# Designing a minibinder against a DUF3427 domain-containing protein

The target was a DUF3427 domain-containing protein from Arthrobacter.

Target sequence: MCAETATDAFFVTLEKDEKERAASIMYKDYAMSPEVFHWESQNATSPESVTGQRYINHKSLGSKVLLFTRRRQRDENGMTMPYTCLGQLDYVSHSGSKPVGIVWKLHRAMPADVYVEASAVAQ

Starting binder sequence: MLSEKEKIKIVKEDLESLAKSFKSKYKENFENFKVRVTIEKESDDLILAVLDIELENENSKKYYSKVIKYTF

The two are predicted to dock like this:
Amino acid sequence: MCAETATDAFFVTLEKDEKERAASIMYKDYAMSPEVFHWESQNATSPESVTGQRYINHKSLGSKVLLFTRRRQRDENGMTMPYTCLGQLDYVSHSGSKPVGIVWKLHRAMPADVYVEASAVAQ
Amino acid sequence: MLSEKEKIKIVKEDLESLAKSFKSKYKENFENFKVRVTIEKESDDLILAVLDIELENENSKKYYSKVIKYTF
Repeated sequence: MCAETATDAFFVTLEKDEKERAASIMYKDYAMSPEVFHWESQNATSPESVTGQRYINHKSLGSKVLLFTRRRQRDENGMTMPYTCLGQLDYVSHSGSKPVGIVWKLHRAMPADVYVEASAVAQ
Repeated sequence: MLSEKEKIKIVKEDLESLAKSFKSKYKENFENFKVRVTIEKESDDLILAVLDIELENENSKKYYSKVIKYTF
């Protein structure tokens, strides 16, 4: 019924809020290069799960994966920040389980300003 | 390299795919599924899009809105 049109979309807020930072939560979603992005799944997802297999095998399943990022949730005026669409992703590799970390390759390189923001959060 | 028409086509196709994914994710039986895409060209390499999704049945209405920038 919906199988042929499956699309997964990742909406990532790169900068964690004060509560997450105080809890020593590591930044898990970040740019490794202008074309490579590391992303962490939901906690219940393993490489063997239905959802994990959908991500890993998305190309053979004919499904699209899209990445949307923003630096943080709100600007200096308290207004909600928009997401930037970085386009389609291709699966490269994965590590771990529950959650699984996935390395994605972008079809188009990030704009330079986005790359600076997305790579800075990994420090 | 990409024309204005090609950029707008890419944006519309991505947003239509995304709207279909929202519909498939929601398990409630909705009688009405409305999608509105508003696209504005901000510059030669920047398109601003608003994706609005409304799901409605007899007893409830759910509304999702995303503001998205496309850079080329």

Every structure and outcome below reflects a computed view of the interface, and none was measured in an experiment.

## Strand 3 and helix 1

Step 1 made the replacement Y70F in the binder's third strand, and the variant was flagged as probably far tighter than the starting design. The start had no reliably modelled position on the target, whereas the variant docked with F70 against target C85. Removing the hydroxyl may have made the ring easier to bury beside the largely nonpolar cysteine. This variant became the baseline.

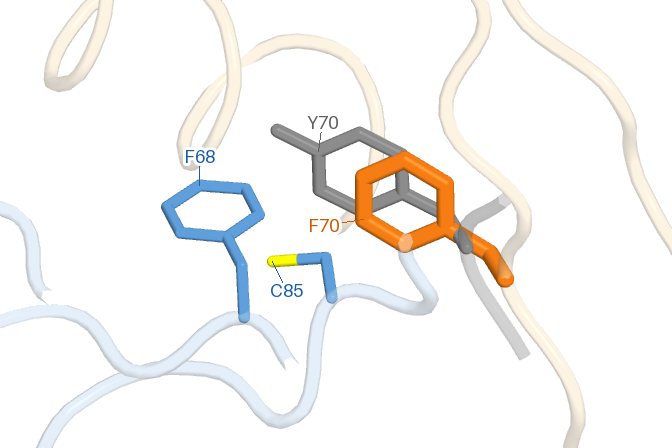
Y70F beside target F68 and C85, with the old side chain in gray, the new one in orange and target residues in blue. These views use one predicted model apiece and draw its polar contacts as dashes; the text counts only contacts that most of the models share.

In step 2, predicted binding under D14E, L18Y and K20D, all in helix 1, was severely impaired. In the baseline, binder D14 touched target C85 and formed a salt bridge with target R108, L18 lay against target F11 and F68, and K20 hydrogen-bonded to the backbone of target T5. The variant could not be placed with confidence and was dropped. A bulkier, more polar residue at 18 may have fitted the aromatic patch poorly, but any of the replacements could have been responsible.

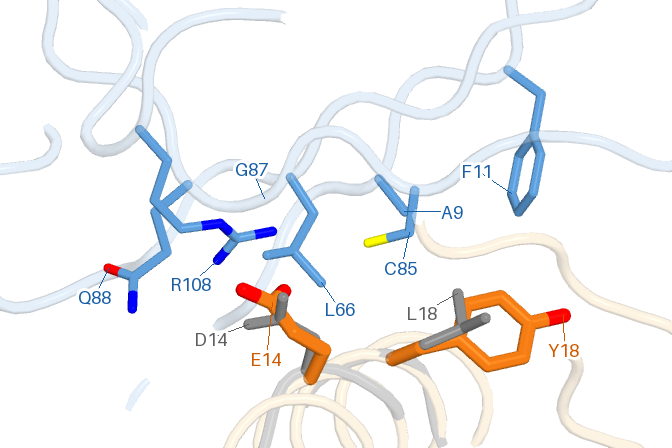
D14E and L18Y laid onto the earlier design's pose, with target F11, C85 and R108 among the residues drawn.

Step 3 paired I10N with K20Y, and with these made, binding was expected to be much poorer. Binder I10 had rested against target R108, and K20 against target T5, but no dependable complex remained. Asparagine probably offered less to the hydrocarbon stretch of the arginine than isoleucine did, although its effect could not be separated from the tyrosine's. Neither was kept.

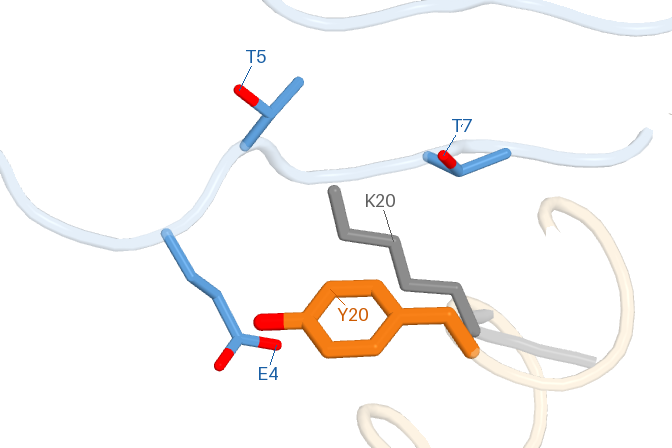
K20Y superimposed on the earlier design's pose, near target E4, T5 and T7.

Where I10M, K20E and K69P were made, in step 4, computed affinity fell sharply. Binder K69 had lain against target P82 and T84 while its backbone hydrogen-bonded to those of target Y83 and C85, as neighbouring strands do in a sheet. Proline has no amide hydrogen to donate and tends to distort strands, which could explain why the docking became uncertain, though the helix replacements may also have mattered. The baseline stood.

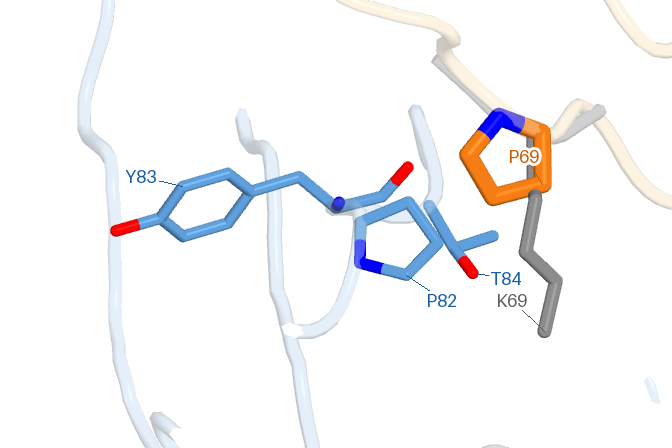
K69P laid onto the earlier design's pose, alongside target P82, Y83 and T84.

Step 5 tested K66Y alone in strand 3, and versus the baseline this variant was probably the weaker binder. The tyrosine kept the lysine's contact with target F11 and also reached target Y83, whose backbone gained a hydrogen bond with that of binder V67. Meanwhile, binder K20 lost its hold on target T5. These exchanges did not clearly explain the decline, and K66 was retained.

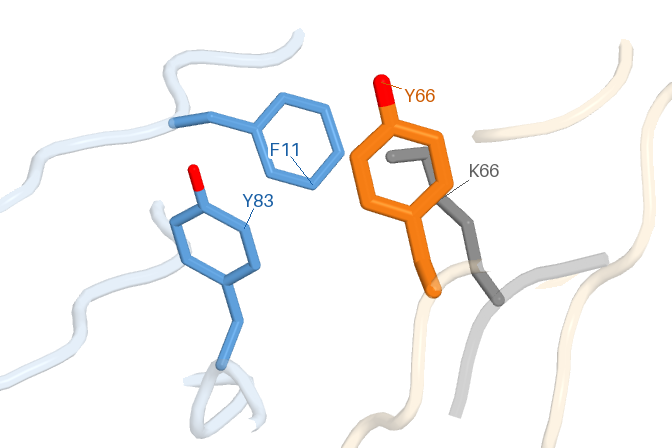
K66Y next to target F11 and Y83.

In step 6, modelled binding by the variant with K66M and F70Y trailed that of the baseline. M66 still met target F11, and Y70 still met target C85. The differences lay in helix 1, where I10 and D14 lost target R108, D14 moved from target C85 to L66, and L15 picked up target F68. The restored hydroxyl may have disturbed this region, in keeping with step 1, but the methionine's share was unknown. Both replacements were discarded.

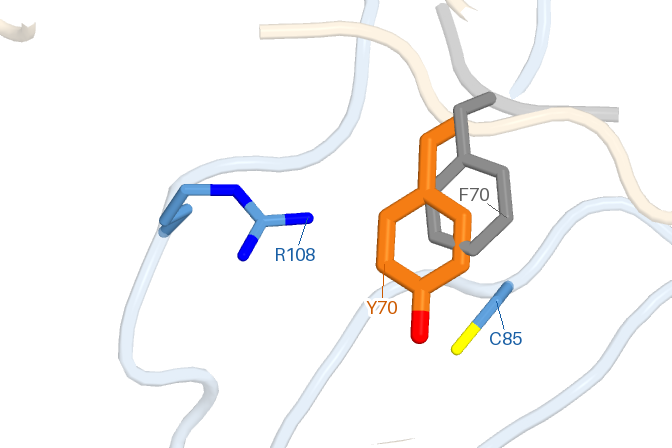
F70Y with target C85 and R108.

## Helix serines and the pairing strand

Step 7 introduced S24V in helix 1, which was flagged as probably indistinguishable from the baseline. Binder S24 had only grazed target E4, and the valine made no lasting contact. Binder K20 also let go of target T5, and S21 lost its hydrogen bond to the backbone of target T7. These peripheral interactions therefore seemed to contribute little. S24 stayed.

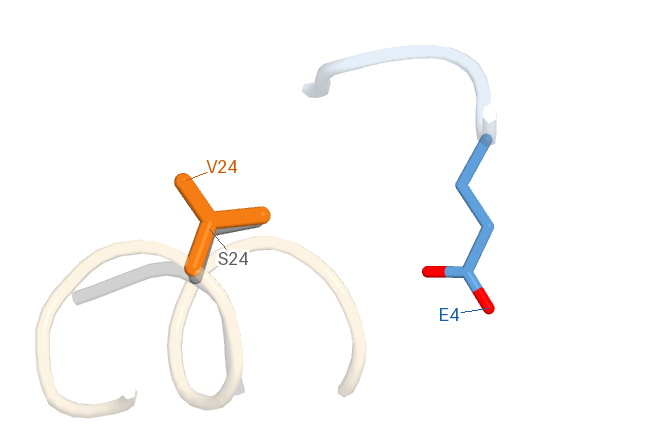
S24V near target E4.

Under S17K, the only replacement in step 8, predicted binding was greatly impaired. Binder S17 had hydrogen-bonded to target K64, and the variant had no convincing bound arrangement. A long, positively charged side chain facing another lysine probably brought repulsion, crowding or both. The serine was kept.

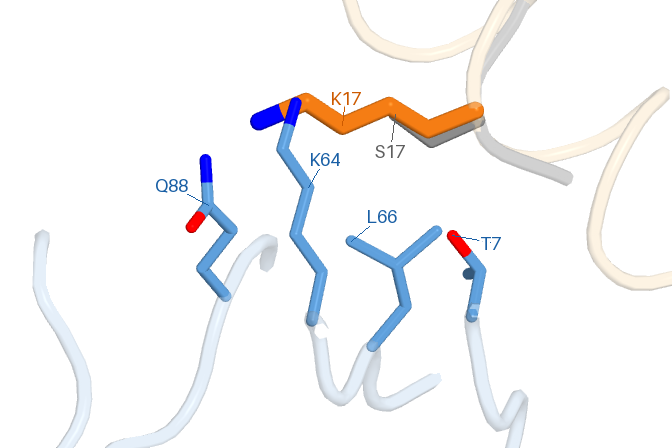
S17K overlaid on the earlier design's pose, among target T7, K64, L66 and Q88.

With I10M, S21L and K69A made in step 9, binding was expected to be far poorer. The original residues had touched target R108, target T7, and target P82 and T84, respectively, and without them the binder's placement was unresolved. Alanine can still form backbone hydrogen bonds, but it favors strands only weakly and offers little surface for packing. That was one possible cause alongside the helix changes, and the set was dropped.

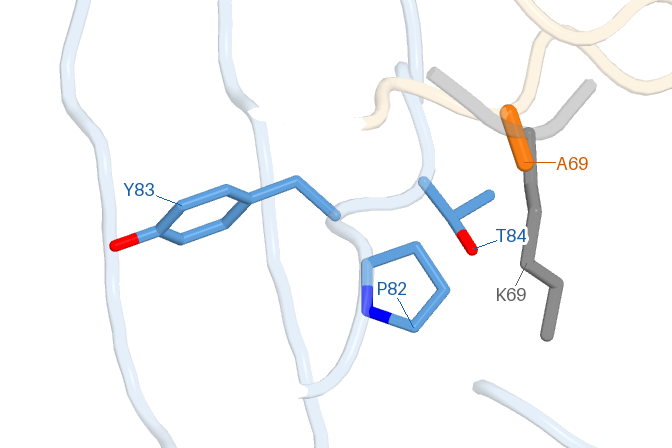
K69A beside target P82, Y83 and T84.

Where K69R was made, in step 10, computed affinity was preserved. Arginine kept the packing against target P82 and T84 and the backbone pairing with target Y83 and C85. It added a hydrogen bond to target T84, while binder K20 lost its bond to target T5. One long, basic side chain apparently served as well as another, and the baseline was unchanged.

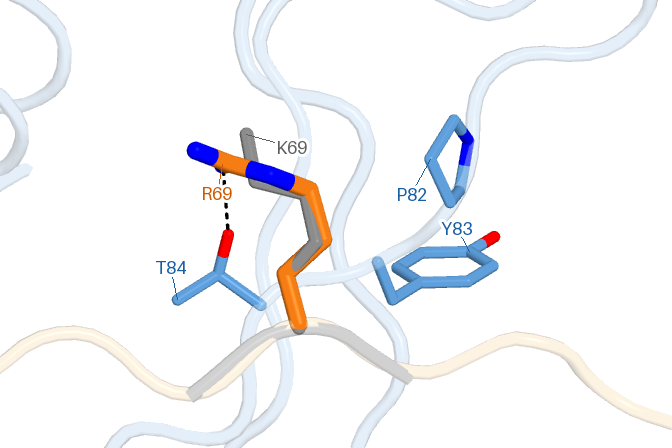
K69R alongside target P82, Y83 and T84.

Step 11 combined I10V, K27Y and K69P, and modelled binding trailed that of the baseline by a wide margin. Binder I10 had leaned on target R108, while K27 had scarcely reached target E4. As in step 4, a variant with proline at 69 gave no trustworthy complex. Broken strand pairing was again a plausible cause, although the proline was never tested alone. Nothing was carried forward.

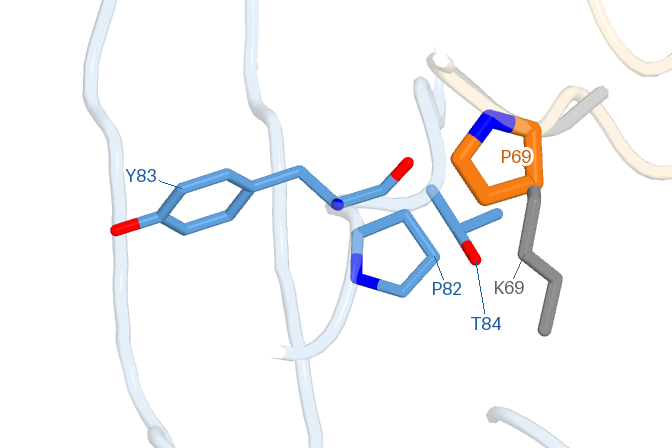
K69P placed on the earlier design's pose, with target P82, Y83 and T84.

## The middle of helix 1 and the end of strand 3

Step 12 brought in M1S, S21F and K69Y, and versus the baseline this variant was probably the stronger binder. Binder position 1 had no stable target contact before or after. Whereas S21 had met only target T7, F21 spread across target T7, D8 and A9, and neighbouring binder F22 reached target F11. Y69 preserved the lysine's packing and backbone pairing, although binder K20, K66 and I68 lost contacts with target T5, F11 and C85, respectively. The broad ring at 21 and tyrosine's preference for strands could each have helped. All three replacements entered the baseline.

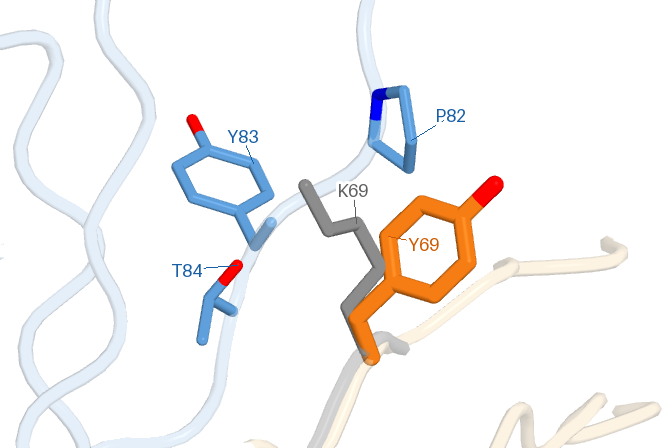
K69Y next to target P82, Y83 and T84.

In step 13, the combination of D14S, S17E and F21V was flagged as probably looser than the baseline. The serine at 14 only brushed target C85, where the aspartate had packed. V21 held target T7 but gave up D8 and A9, and binder F22 left target F11. In return, E17 formed a salt bridge with target K64 and a hydrogen bond with target T7, and strand 3 gained contacts with target C85 and R108. The lost packing seemed to outweigh these gains, and the variant was set aside.

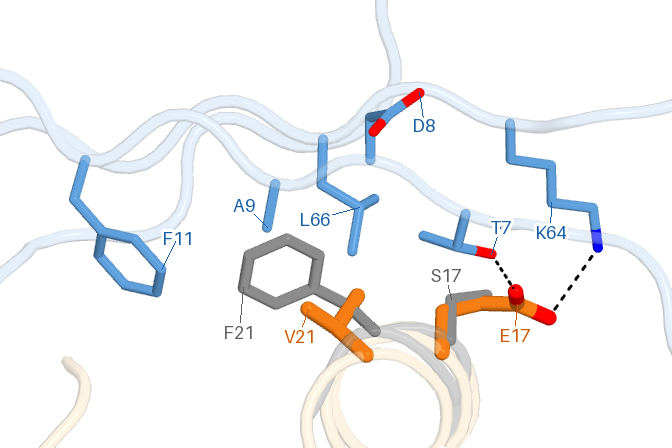
S17E and F21V, with target residues including T7, D8, A9 and K64.

Predicted binding under L18V and T71P, in step 14, was improved. V18 stayed against target F11 and F68 and also touched target A9. Binder T71 had only skimmed the surface, but P71 settled against target T84 and P111, with a hydrogen bond from its backbone to target R108. Lying beyond the paired stretch at 69, the proline ring could presumably pack without interrupting the sheet.

Elsewhere, binder D14 gained a salt bridge with target K64, K66 regained target F11, and V67 paired with the backbone of target Y83. Binder I10, D14 and Y69 lost packing against target R108, C85 and T84, respectively. Neither replacement could be credited alone, and both joined the baseline.

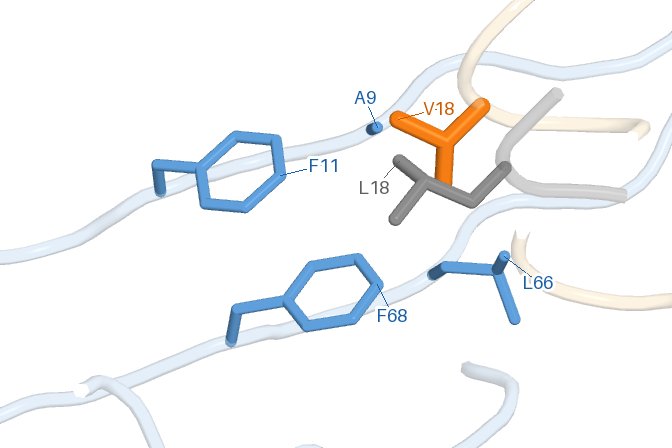
L18V among target A9, F11, L66 and F68.

Once D14E, S17G and F72I were made in step 15, binding was expected to be much poorer. E14 still touched target L66 but lost the salt bridge with target K64, despite keeping its charge. G17 lost the serine's hydrogen bond to that lysine and most of its contact with target T7. Binder position 72 remained marginal to target R108, and P71 lost its hydrogen bond there. Glycine's tendency to destabilize helices may have compounded these losses. The baseline was retained.

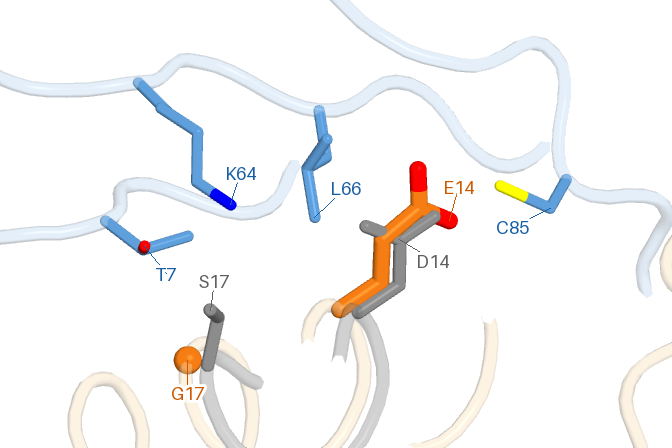
D14E and S17G near target T7, K64, L66 and C85.

Where V18L, F22L and V35I were made, in step 16, computed affinity climbed. The restored L18 lay against target F11 and F68, L22 gave up the phenylalanine's contact with target F11, and position 35 in strand 1 stayed out of the interface. Binder Y69 regained target T84 and F72 came to rest on target R108, while D14 and S17 released target K64 and binder K66 left target F11. The contacts did not readily explain the gain, which may have involved packing within the binder. Because opposite swaps at 18 had each appeared in a favorable set, neither leucine nor valine was shown to be superior. This variant became the baseline.

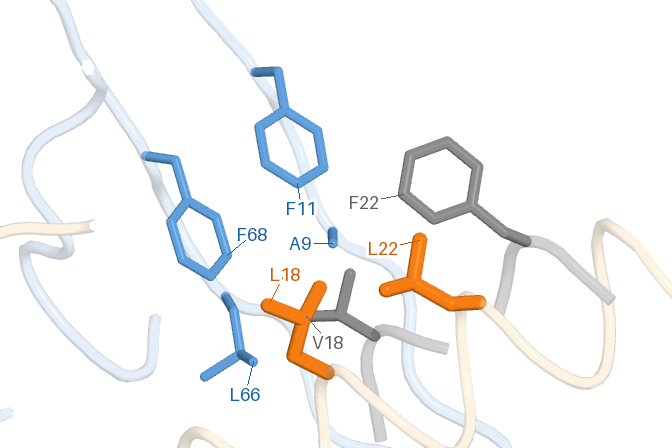
V18L and F22L with target A9, F11, L66 and F68.

Step 17 made Y69E and P71K, and versus the baseline the variant was probably an equally good binder. E69 kept the packing and backbone pairing and added a hydrogen bond to target T84. K71 stayed against target T84 and P111 and formed a salt bridge with target D113. Binder S17 shifted from target T7 to L66, and F72 lost target R108. The new polar bonds may have gained little in competition with water, and the replacements were not adopted.

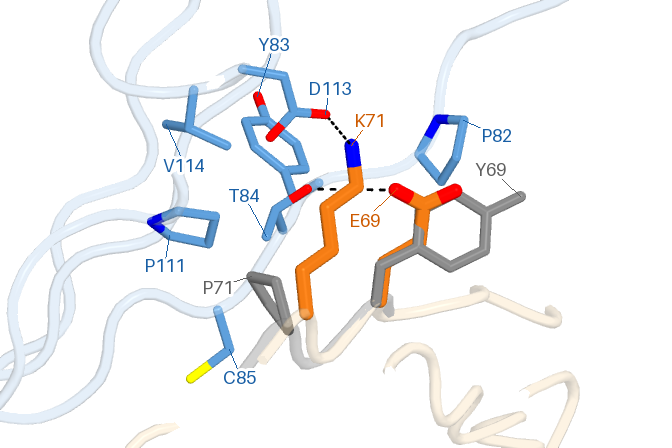
Y69E and P71K, with target residues including P82, T84, P111 and D113.

## The whole interface

The best design came from step 16 and was predicted to bind far better than the start, in a confidently modelled complex. It carried M1S, S21F, F22L, V35I, K69Y, Y70F and T71P.

Final binder sequence: SLSEKEKIKIVKEDLESLAKFLKSKYKENFENFKIRVTIEKESDDLILAVLDIELENENSKKYYSKVIYFPF

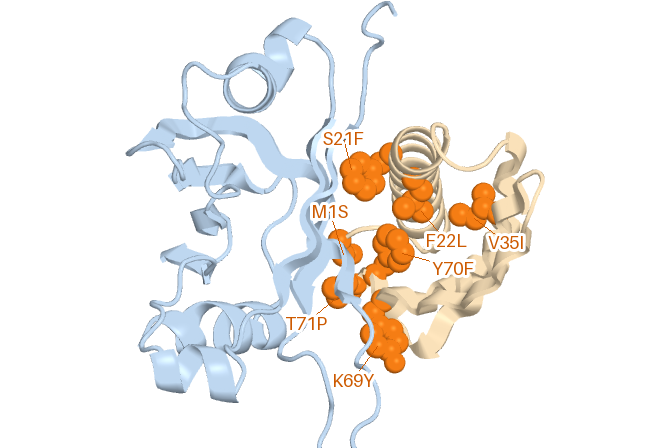
The final complex, with the target in pale blue, the binder in pale orange and side chains that differ from the start as orange spheres.

The predictions favored a binder that paired a strand with the target and covered the adjoining surface with a helix. On the strand, binder position 69 needed a backbone able to bond with target Y83 and C85, and long side chains of varied chemistry could cover target P82 and T84. Phenylalanine at 70, against target C85, was the only gain traced to a single replacement. Around these, binder V67 met target P82, I68 met target F68, proline or lysine at 71 met target T84 and P111, and F72 met target R108.

On the helix, the favored designs had isoleucine at 10 against target R108, a small serine at 17 by target T7, an aliphatic residue at 18 against target F11 and F68, and phenylalanine at 21 across target T7 to A9. They also kept aspartate at 14, although its contacts varied.

The predictions disfavored lysine at binder position 17 and tyrosine at 66 or 70. With less certainty, since these came only in combinations, they also argued against proline or alanine at 69, glycine at 17, tyrosine at 18, and replacing I10 or D14. Added hydrogen bonds and salt bridges did not reliably raise predicted affinity, and the favored designs combined intact strand pairing with nonpolar packing.